Engineer: How does a nanobody grip a helix whose exposed face is mostly charged and polar, with one valine among side chains that water already satisfies? That is the problem at this site on TusB from Moorella.

The target sequence is: MLVLLTRSPFQRQDYRRNLQLAMTQPGSEVILIQDAVLALHKAPADYQEMVDQARVQGINFYALAADLEARGLDTKATYPGTRVIDYGEMVDLAVKHGKVL

The starting nanobody is: EVQLVESGGGLVQPGGSLRLSCAASDYPFSTSPFGWYRQAPGKGREFVAAISSSGNTNYADSVKGRFTISRDNSKNTVYLQMNSLRAEDTAVYYCAAPKSRYEPGLYWGQGTQVTVSS

Analyst: All structures and binding effects here are computed, not measured. Numbering is sequential along each chain, with no antibody scheme. At the start, binder Pro33 and Leu106 rest against target Val56, while binder Tyr37 hydrogen-bonds to the target backbone from Val56 to Gly58. CDR2 reaches target Glu49 and Gln57, and CDR3 meets target Arg55.

Engineer: If this design acquires P98E+R101M+P104T, which way does binding move?

Analyst: Sharply downward, the predictions say. In CDR3, Pro98 originally lies against target Arg55, Arg101 skims target residues Thr78 to Thr82, and Pro104 meets target Asn60. The candidate cannot be placed reliably, so no single mutation takes the blame. The start remains the working design.

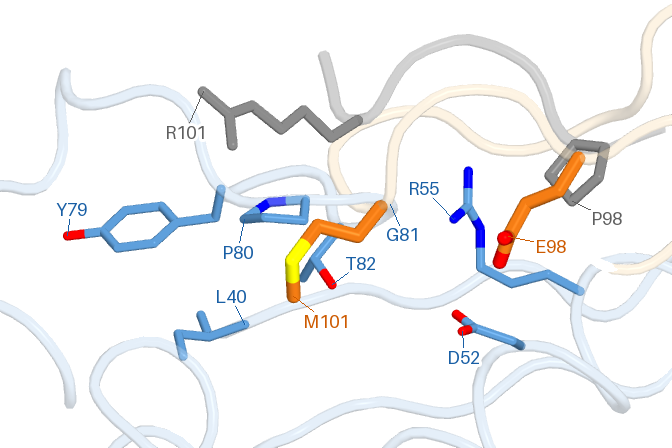
R101M and P98E are overlaid on the earlier pose, old side chains gray and new ones orange, with target residues including Asp52, Arg55 and Pro80 in blue. In every panel, a dashed line is a polar contact in that particular model; some don't hold up in repeat predictions, and the text doesn't count them.

Engineer: What is the verdict on P98L: tighter, looser or the same?

Analyst: Much tighter, by prediction, and it joins the working design. Where proline meets only target Arg55, leucine covers target Asp52, Arg55 and Val56, probably burying more nonpolar surface. Binder Ser52 also gains contact with target Glu49 and Gln53, including a hydrogen bond to the glutamate.

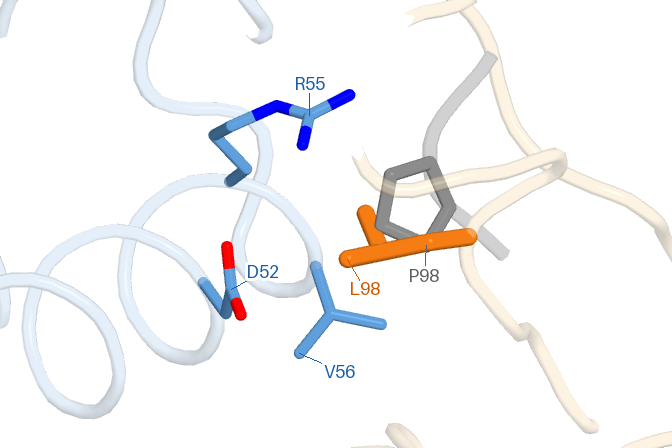
P98L is shown with target Asp52, Arg55 and Val56.

Engineer: Would S53D+S100N+R101Q strengthen binding?

Analyst: No, it is predicted to weaken greatly. In CDR2, Asp53 puts a negative charge near target Glu49. In CDR3, both mutated positions lose backbone hydrogen bonds to target Arg55, and replacing Arg101 removes a salt bridge to target Asp52 and a backbone bond to target Gly81. Repulsion and lost bonds could both contribute.

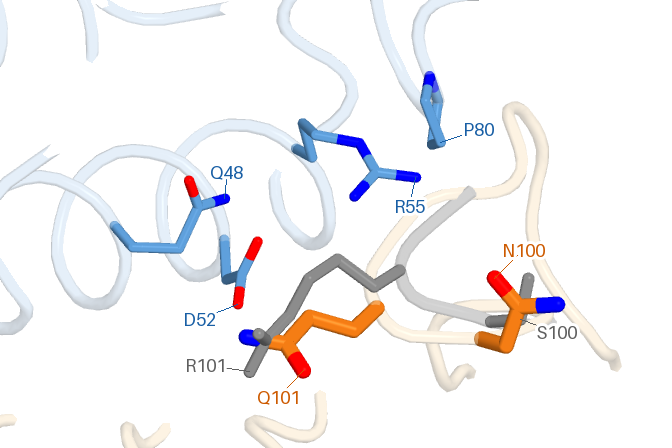
R101Q and S100N are shown with target Gln48, Asp52, Arg55 and Pro80.

Engineer: Is F34Y+S54Y+N56L bad news for binding?

Analyst: Yes, predicted binding falls. Binder position 34 still only grazes target Val56, and binder position 56 keeps its backbone bond to target Gln53. In CDR2, Tyr54 hydrogen-bonds to target Glu49 but lacks serine's additional backbone bond, and nearby Ser52 loses its contacts. The bulkier residues may unsettle this loop.

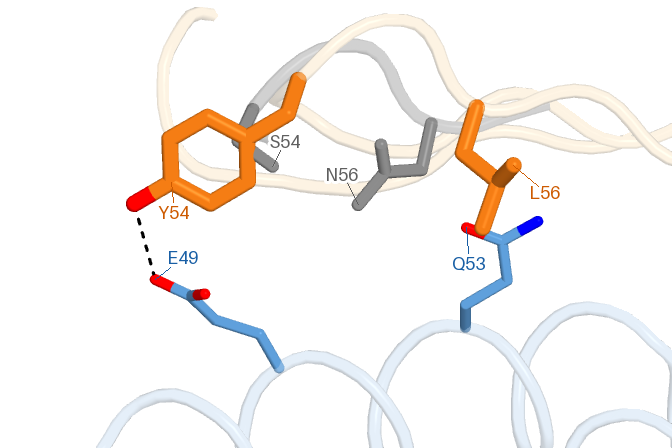
S54Y and N56L appear beside target Glu49 and Gln53.

Engineer: Where does A50T take binding?

Analyst: Upward, in the predictions, so it is carried forward. Alanine at this CDR2 position touches target Gln57. Threonine keeps that contact, reaches target Val56 and hydrogen-bonds to target Gln53. Its methyl and hydroxyl seem well matched to a spot where polar and nonpolar groups meet.

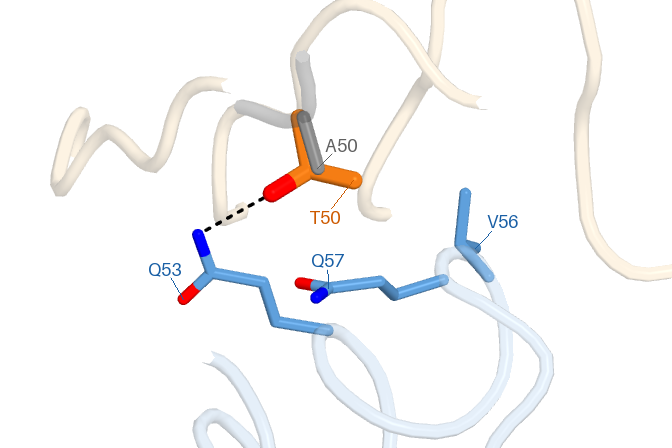
A50T is shown with target Gln53, Val56 and Gln57.

Engineer: Tighter, looser or the same with L98R?

Analyst: Looser, as modelled. The arginine forms a salt bridge with target Asp52, but it also approaches the positive target Arg55 and gives up leucine's packing against Arg55 and Val56. The new charge pair apparently cannot repay those costs.

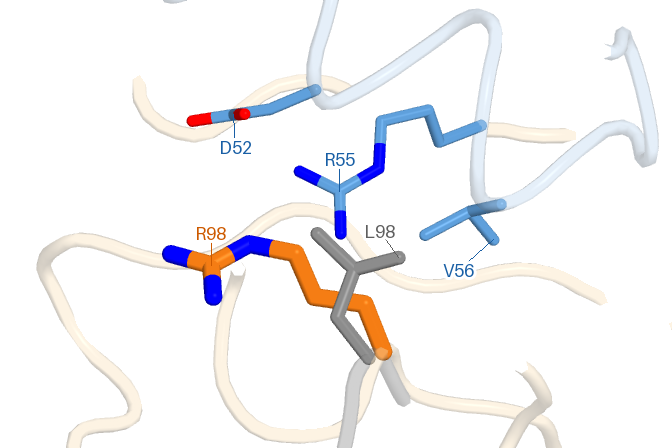
L98R appears with target Asp52, Arg55 and Val56.

Engineer: If the binder carries L98S, does it hold more strongly?

Analyst: No, the expected hold is weaker. Serine scarcely reaches target Arg55 and Val56, and binder Ser54 loses its backbone bond to target Glu49. Since serine brings no charge conflict, the loss suggests that leucine's nonpolar bulk matters. Leu98 stays.

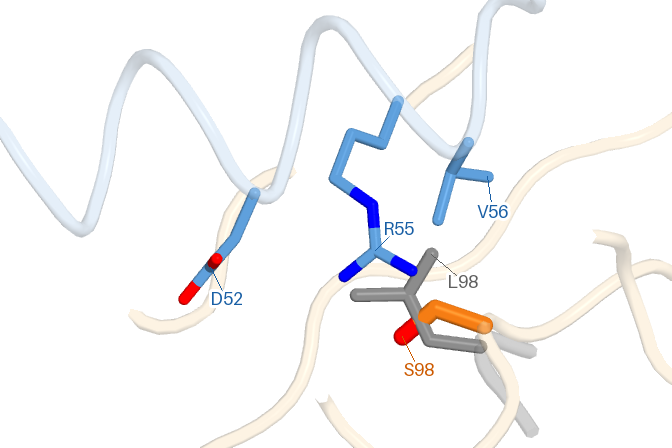
L98S is drawn beside target Asp52, Arg55 and Val56.

Engineer: Does N58I hurt binding?

Analyst: No, it is predicted neither to hurt nor to help. This CDR2 position trades a hydrogen bond to target Gln57 for packing against target Met23. Binder Thr50 gains a bond to that glutamine, and binder Asn56 one to target Gln53, which may compensate. The working design keeps Asn58.

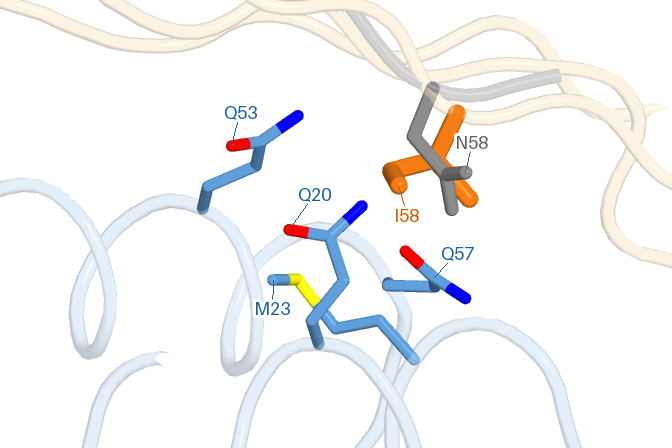
N58I is shown with target Gln20, Met23, Gln53 and Gln57.

Engineer: Suppose the working design acquires S53K. Which way does binding go?

Analyst: Probably nowhere; the prediction stays flat, and the mutation is set aside. Serine in CDR2 only brushes target Glu49, whereas lysine lies against it. Despite their opposite charges, no salt bridge appears.

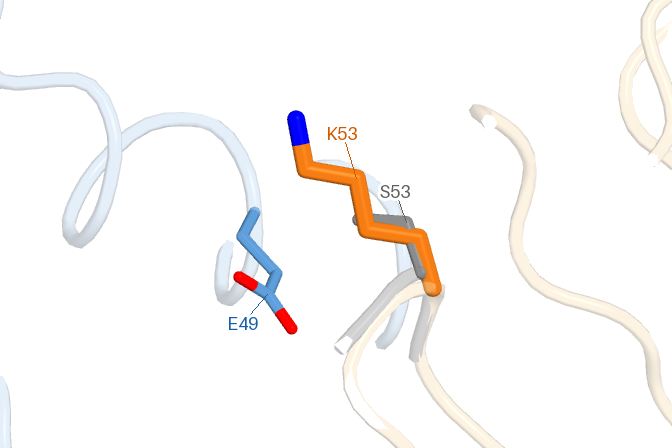
S53K is shown beside target Glu49.

Engineer: What is the verdict on L106P?

Analyst: Far looser, by prediction. Leu106 in CDR3 has only slight contact with target Arg55 and Val56 in the working design, too little to explain the drop, and the candidate has no dependable pose. Proline restricts the backbone and removes an amide hydrogen, so it may distort the loop.

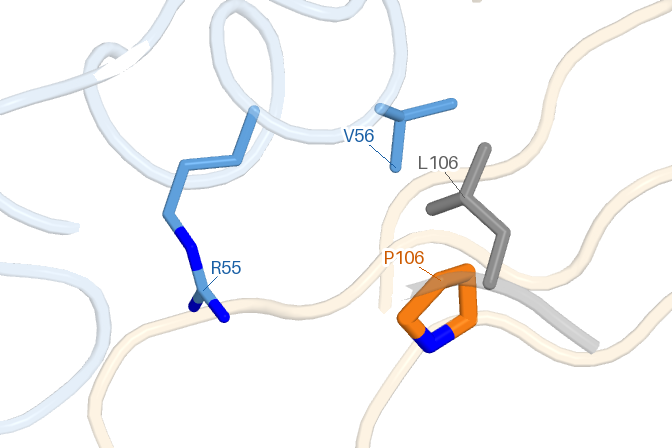
L106P is overlaid on the earlier pose with target Arg55 and Val56.

Engineer: Would binding get stronger with I51P+R101T+Y102R?

Analyst: No, it is computed to be much weaker, and the pose shifts. In CDR3, Thr101 keeps the backbone bond to target Gly81, while Arg102 exchanges tyrosine's contact with target Pro80 for bonds to the target backbone at Thr75, Lys76 and Arg83. But Pro51 in CDR2 makes no lasting contact, and binder Pro33 and Ser52 lose packing against target Gln53. The new bonds seem a poor substitute for the original fit.

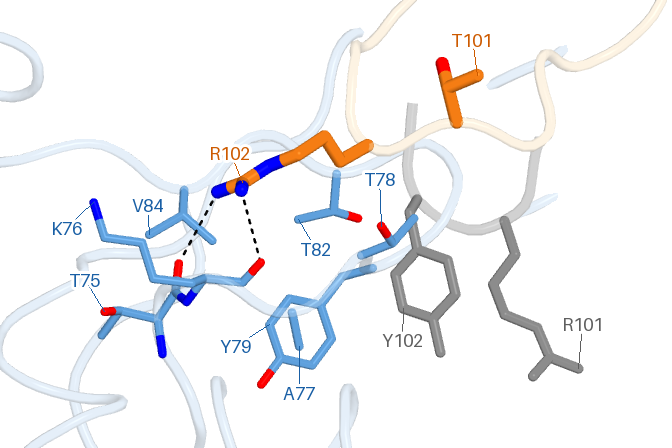
Y102R and R101T appear with target residues including Thr75, Lys76, Thr78 and Val84, the old binder overlaid on the new pose.

Engineer: Is Y102G bad news?

Analyst: Neither bad nor good, according to the predictions. The binder's tyrosine rests on target Pro80, while glycine only skims that loop. The ring therefore looks dispensable, though the working design is unchanged.

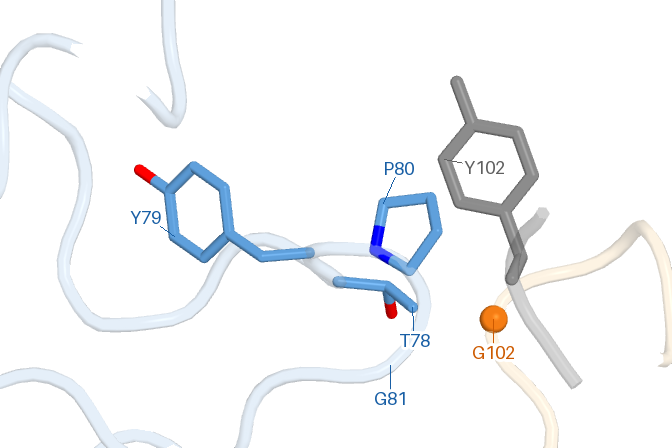
Y102G is shown with target Thr78, Tyr79, Pro80 and Gly81.

Engineer: In which direction does I51L+R101G+E103S move binding?

Analyst: Steeply downward, as modelled. The binder adopts a different pose, with none of the three new residues in steady contact. Binder Ile51 and Glu103 touch little to begin with, but Arg101 lies against target Pro80 and bonds backbone to backbone with target Gly81. Losing that anchor is a plausible cause, though this candidate cannot isolate it.

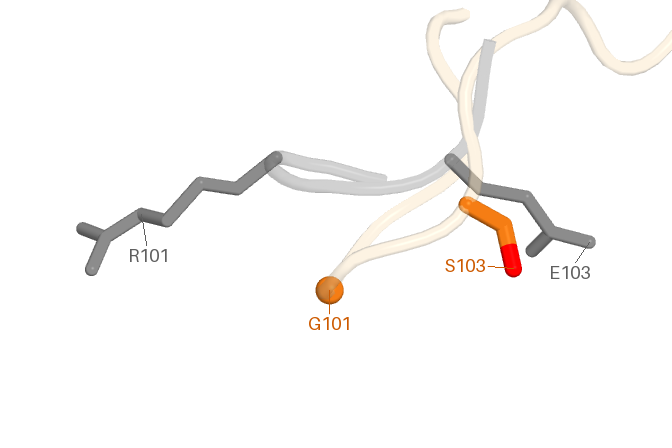
R101G and E103S are shown with the old binder overlaid on the new pose and no target residue near enough to draw.

Engineer: Does N56A leave binding tighter, looser or the same?

Analyst: The same, by prediction, and it is not adopted. This CDR2 residue bonds to target Gln53 through its backbone, which alanine can do too. Binder Ser54 loses its backbone bond to target Glu49 at no evident cost, so that bond alone is unlikely to explain the earlier declines.

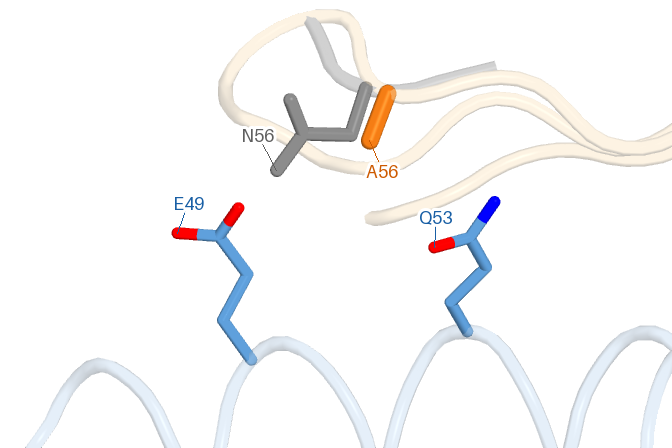
N56A appears with target Glu49 and Gln53.

Engineer: Would A96S make binding stronger?

Analyst: No, it is expected to stay about the same. At the base of CDR3, alanine and serine both just graze target Val56, and the added hydroxyl finds no target partner. Ala96 stays.

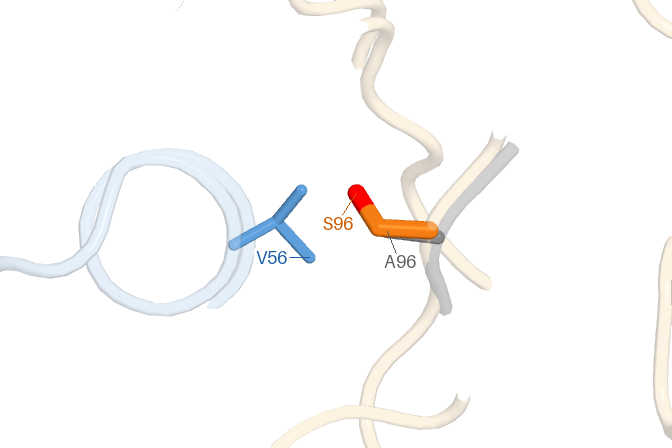
A96S is shown beside target Val56.

Engineer: Is S53K+Y102G+E103L bad for binding?

Analyst: No, predicted binding improves, and all three enter the working design. Binder Lys53 lies against target Glu49, and Gly102 replaces packing on target Pro80 with a backbone-to-backbone bond to target Gly81. Leu103 in CDR3, like the glutamate before it, hardly contacts target Arg55. S53K and Y102G are each neutral alone, and E103L has no separate test, so the gain could come from that mutation or from the combination.

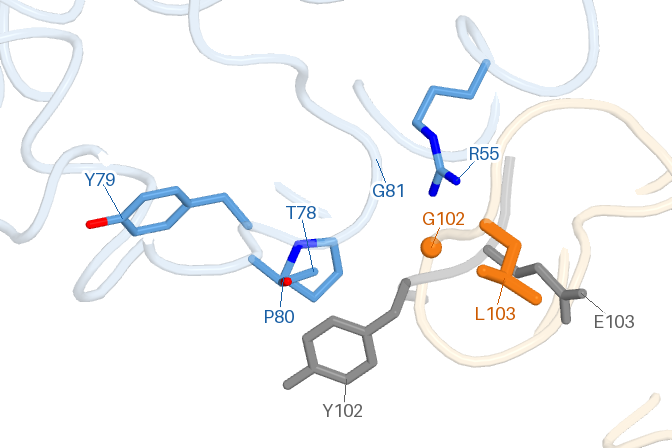
Y102G and E103L are shown with target Arg55 and the stretch from Thr78 to Gly81.

Engineer: With T50A+L98P+L103D, where does binding head?

Analyst: Far downward, the predictions say. Binder Ala50 loses the bond to target Gln53 and the contact with target Val56. Binder Pro98 meets those two residues but leaves target Asp52 and Arg55, and binder Asp103 has no stable partner. The pose shifts, and binder Tyr37 swaps its bond to the target backbone at Val56 for one at Arg55. Undoing two favorable mutations probably matters, though the aspartate's share is unknown.

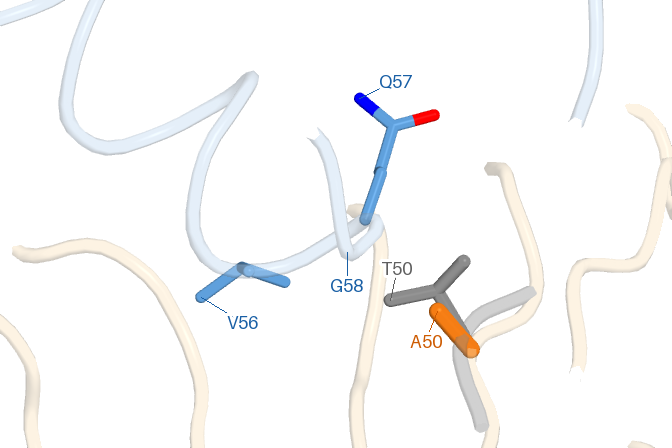
T50A appears with target Val56, Gln57 and Gly58, the old binder overlaid on the new pose.

Engineer: Which design comes out best overall?

Analyst: The one carrying A50T+S53K+P98L+Y102G+E103L. It is predicted to bind far better than the start, and its interface is modelled with confidence.

Its sequence is: EVQLVESGGGLVQPGGSLRLSCAASDYPFSTSPFGWYRQAPGKGREFVATISKSGNTNYADSVKGRFTISRDNSKNTVYLQMNSLRAEDTAVYYCAALKSRGLPGLYWGQGTQVTVSS

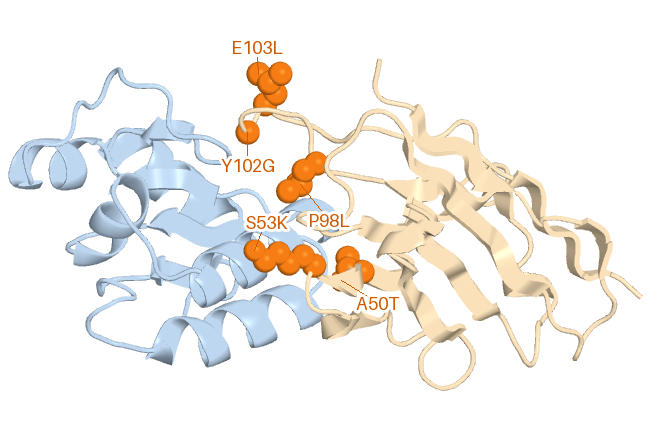
The whole final complex shows the target in pale blue, the binder in pale orange and the side chains that differ from the start as orange spheres.

Engineer: So what does this target want from a binder?

Analyst: The predictions favor close packing around target Val56, with hydrogen bonds to its polar neighbors. The clearest preferences are nonpolar leucine at binder position 98, spanning target Asp52, Arg55 and Val56, and threonine at binder position 50, which both packs and bonds. Binder Pro33, Tyr37 and Phe47 surround that core, although alternatives there are untested.

In CDR2, the small hydroxyl side chains of Ser52 and Ser54 appear to suit target Glu49. In CDR3, a backbone bond reaches target Gly81, and no aromatic ring is needed at position 102. Binder Lys53, Gly102 and Leu103 are favored as a set.

The predictions disfavor proline, serine or arginine at binder position 98, and proline at 106. More tentatively, because those mutations come in groups, they argue against placing an acid beside target Glu49, crowding CDR2 around Ser54, or replacing binder Ile51 or Arg101. A new salt bridge or hydrogen bond seems a poor trade when it costs packing on the helix.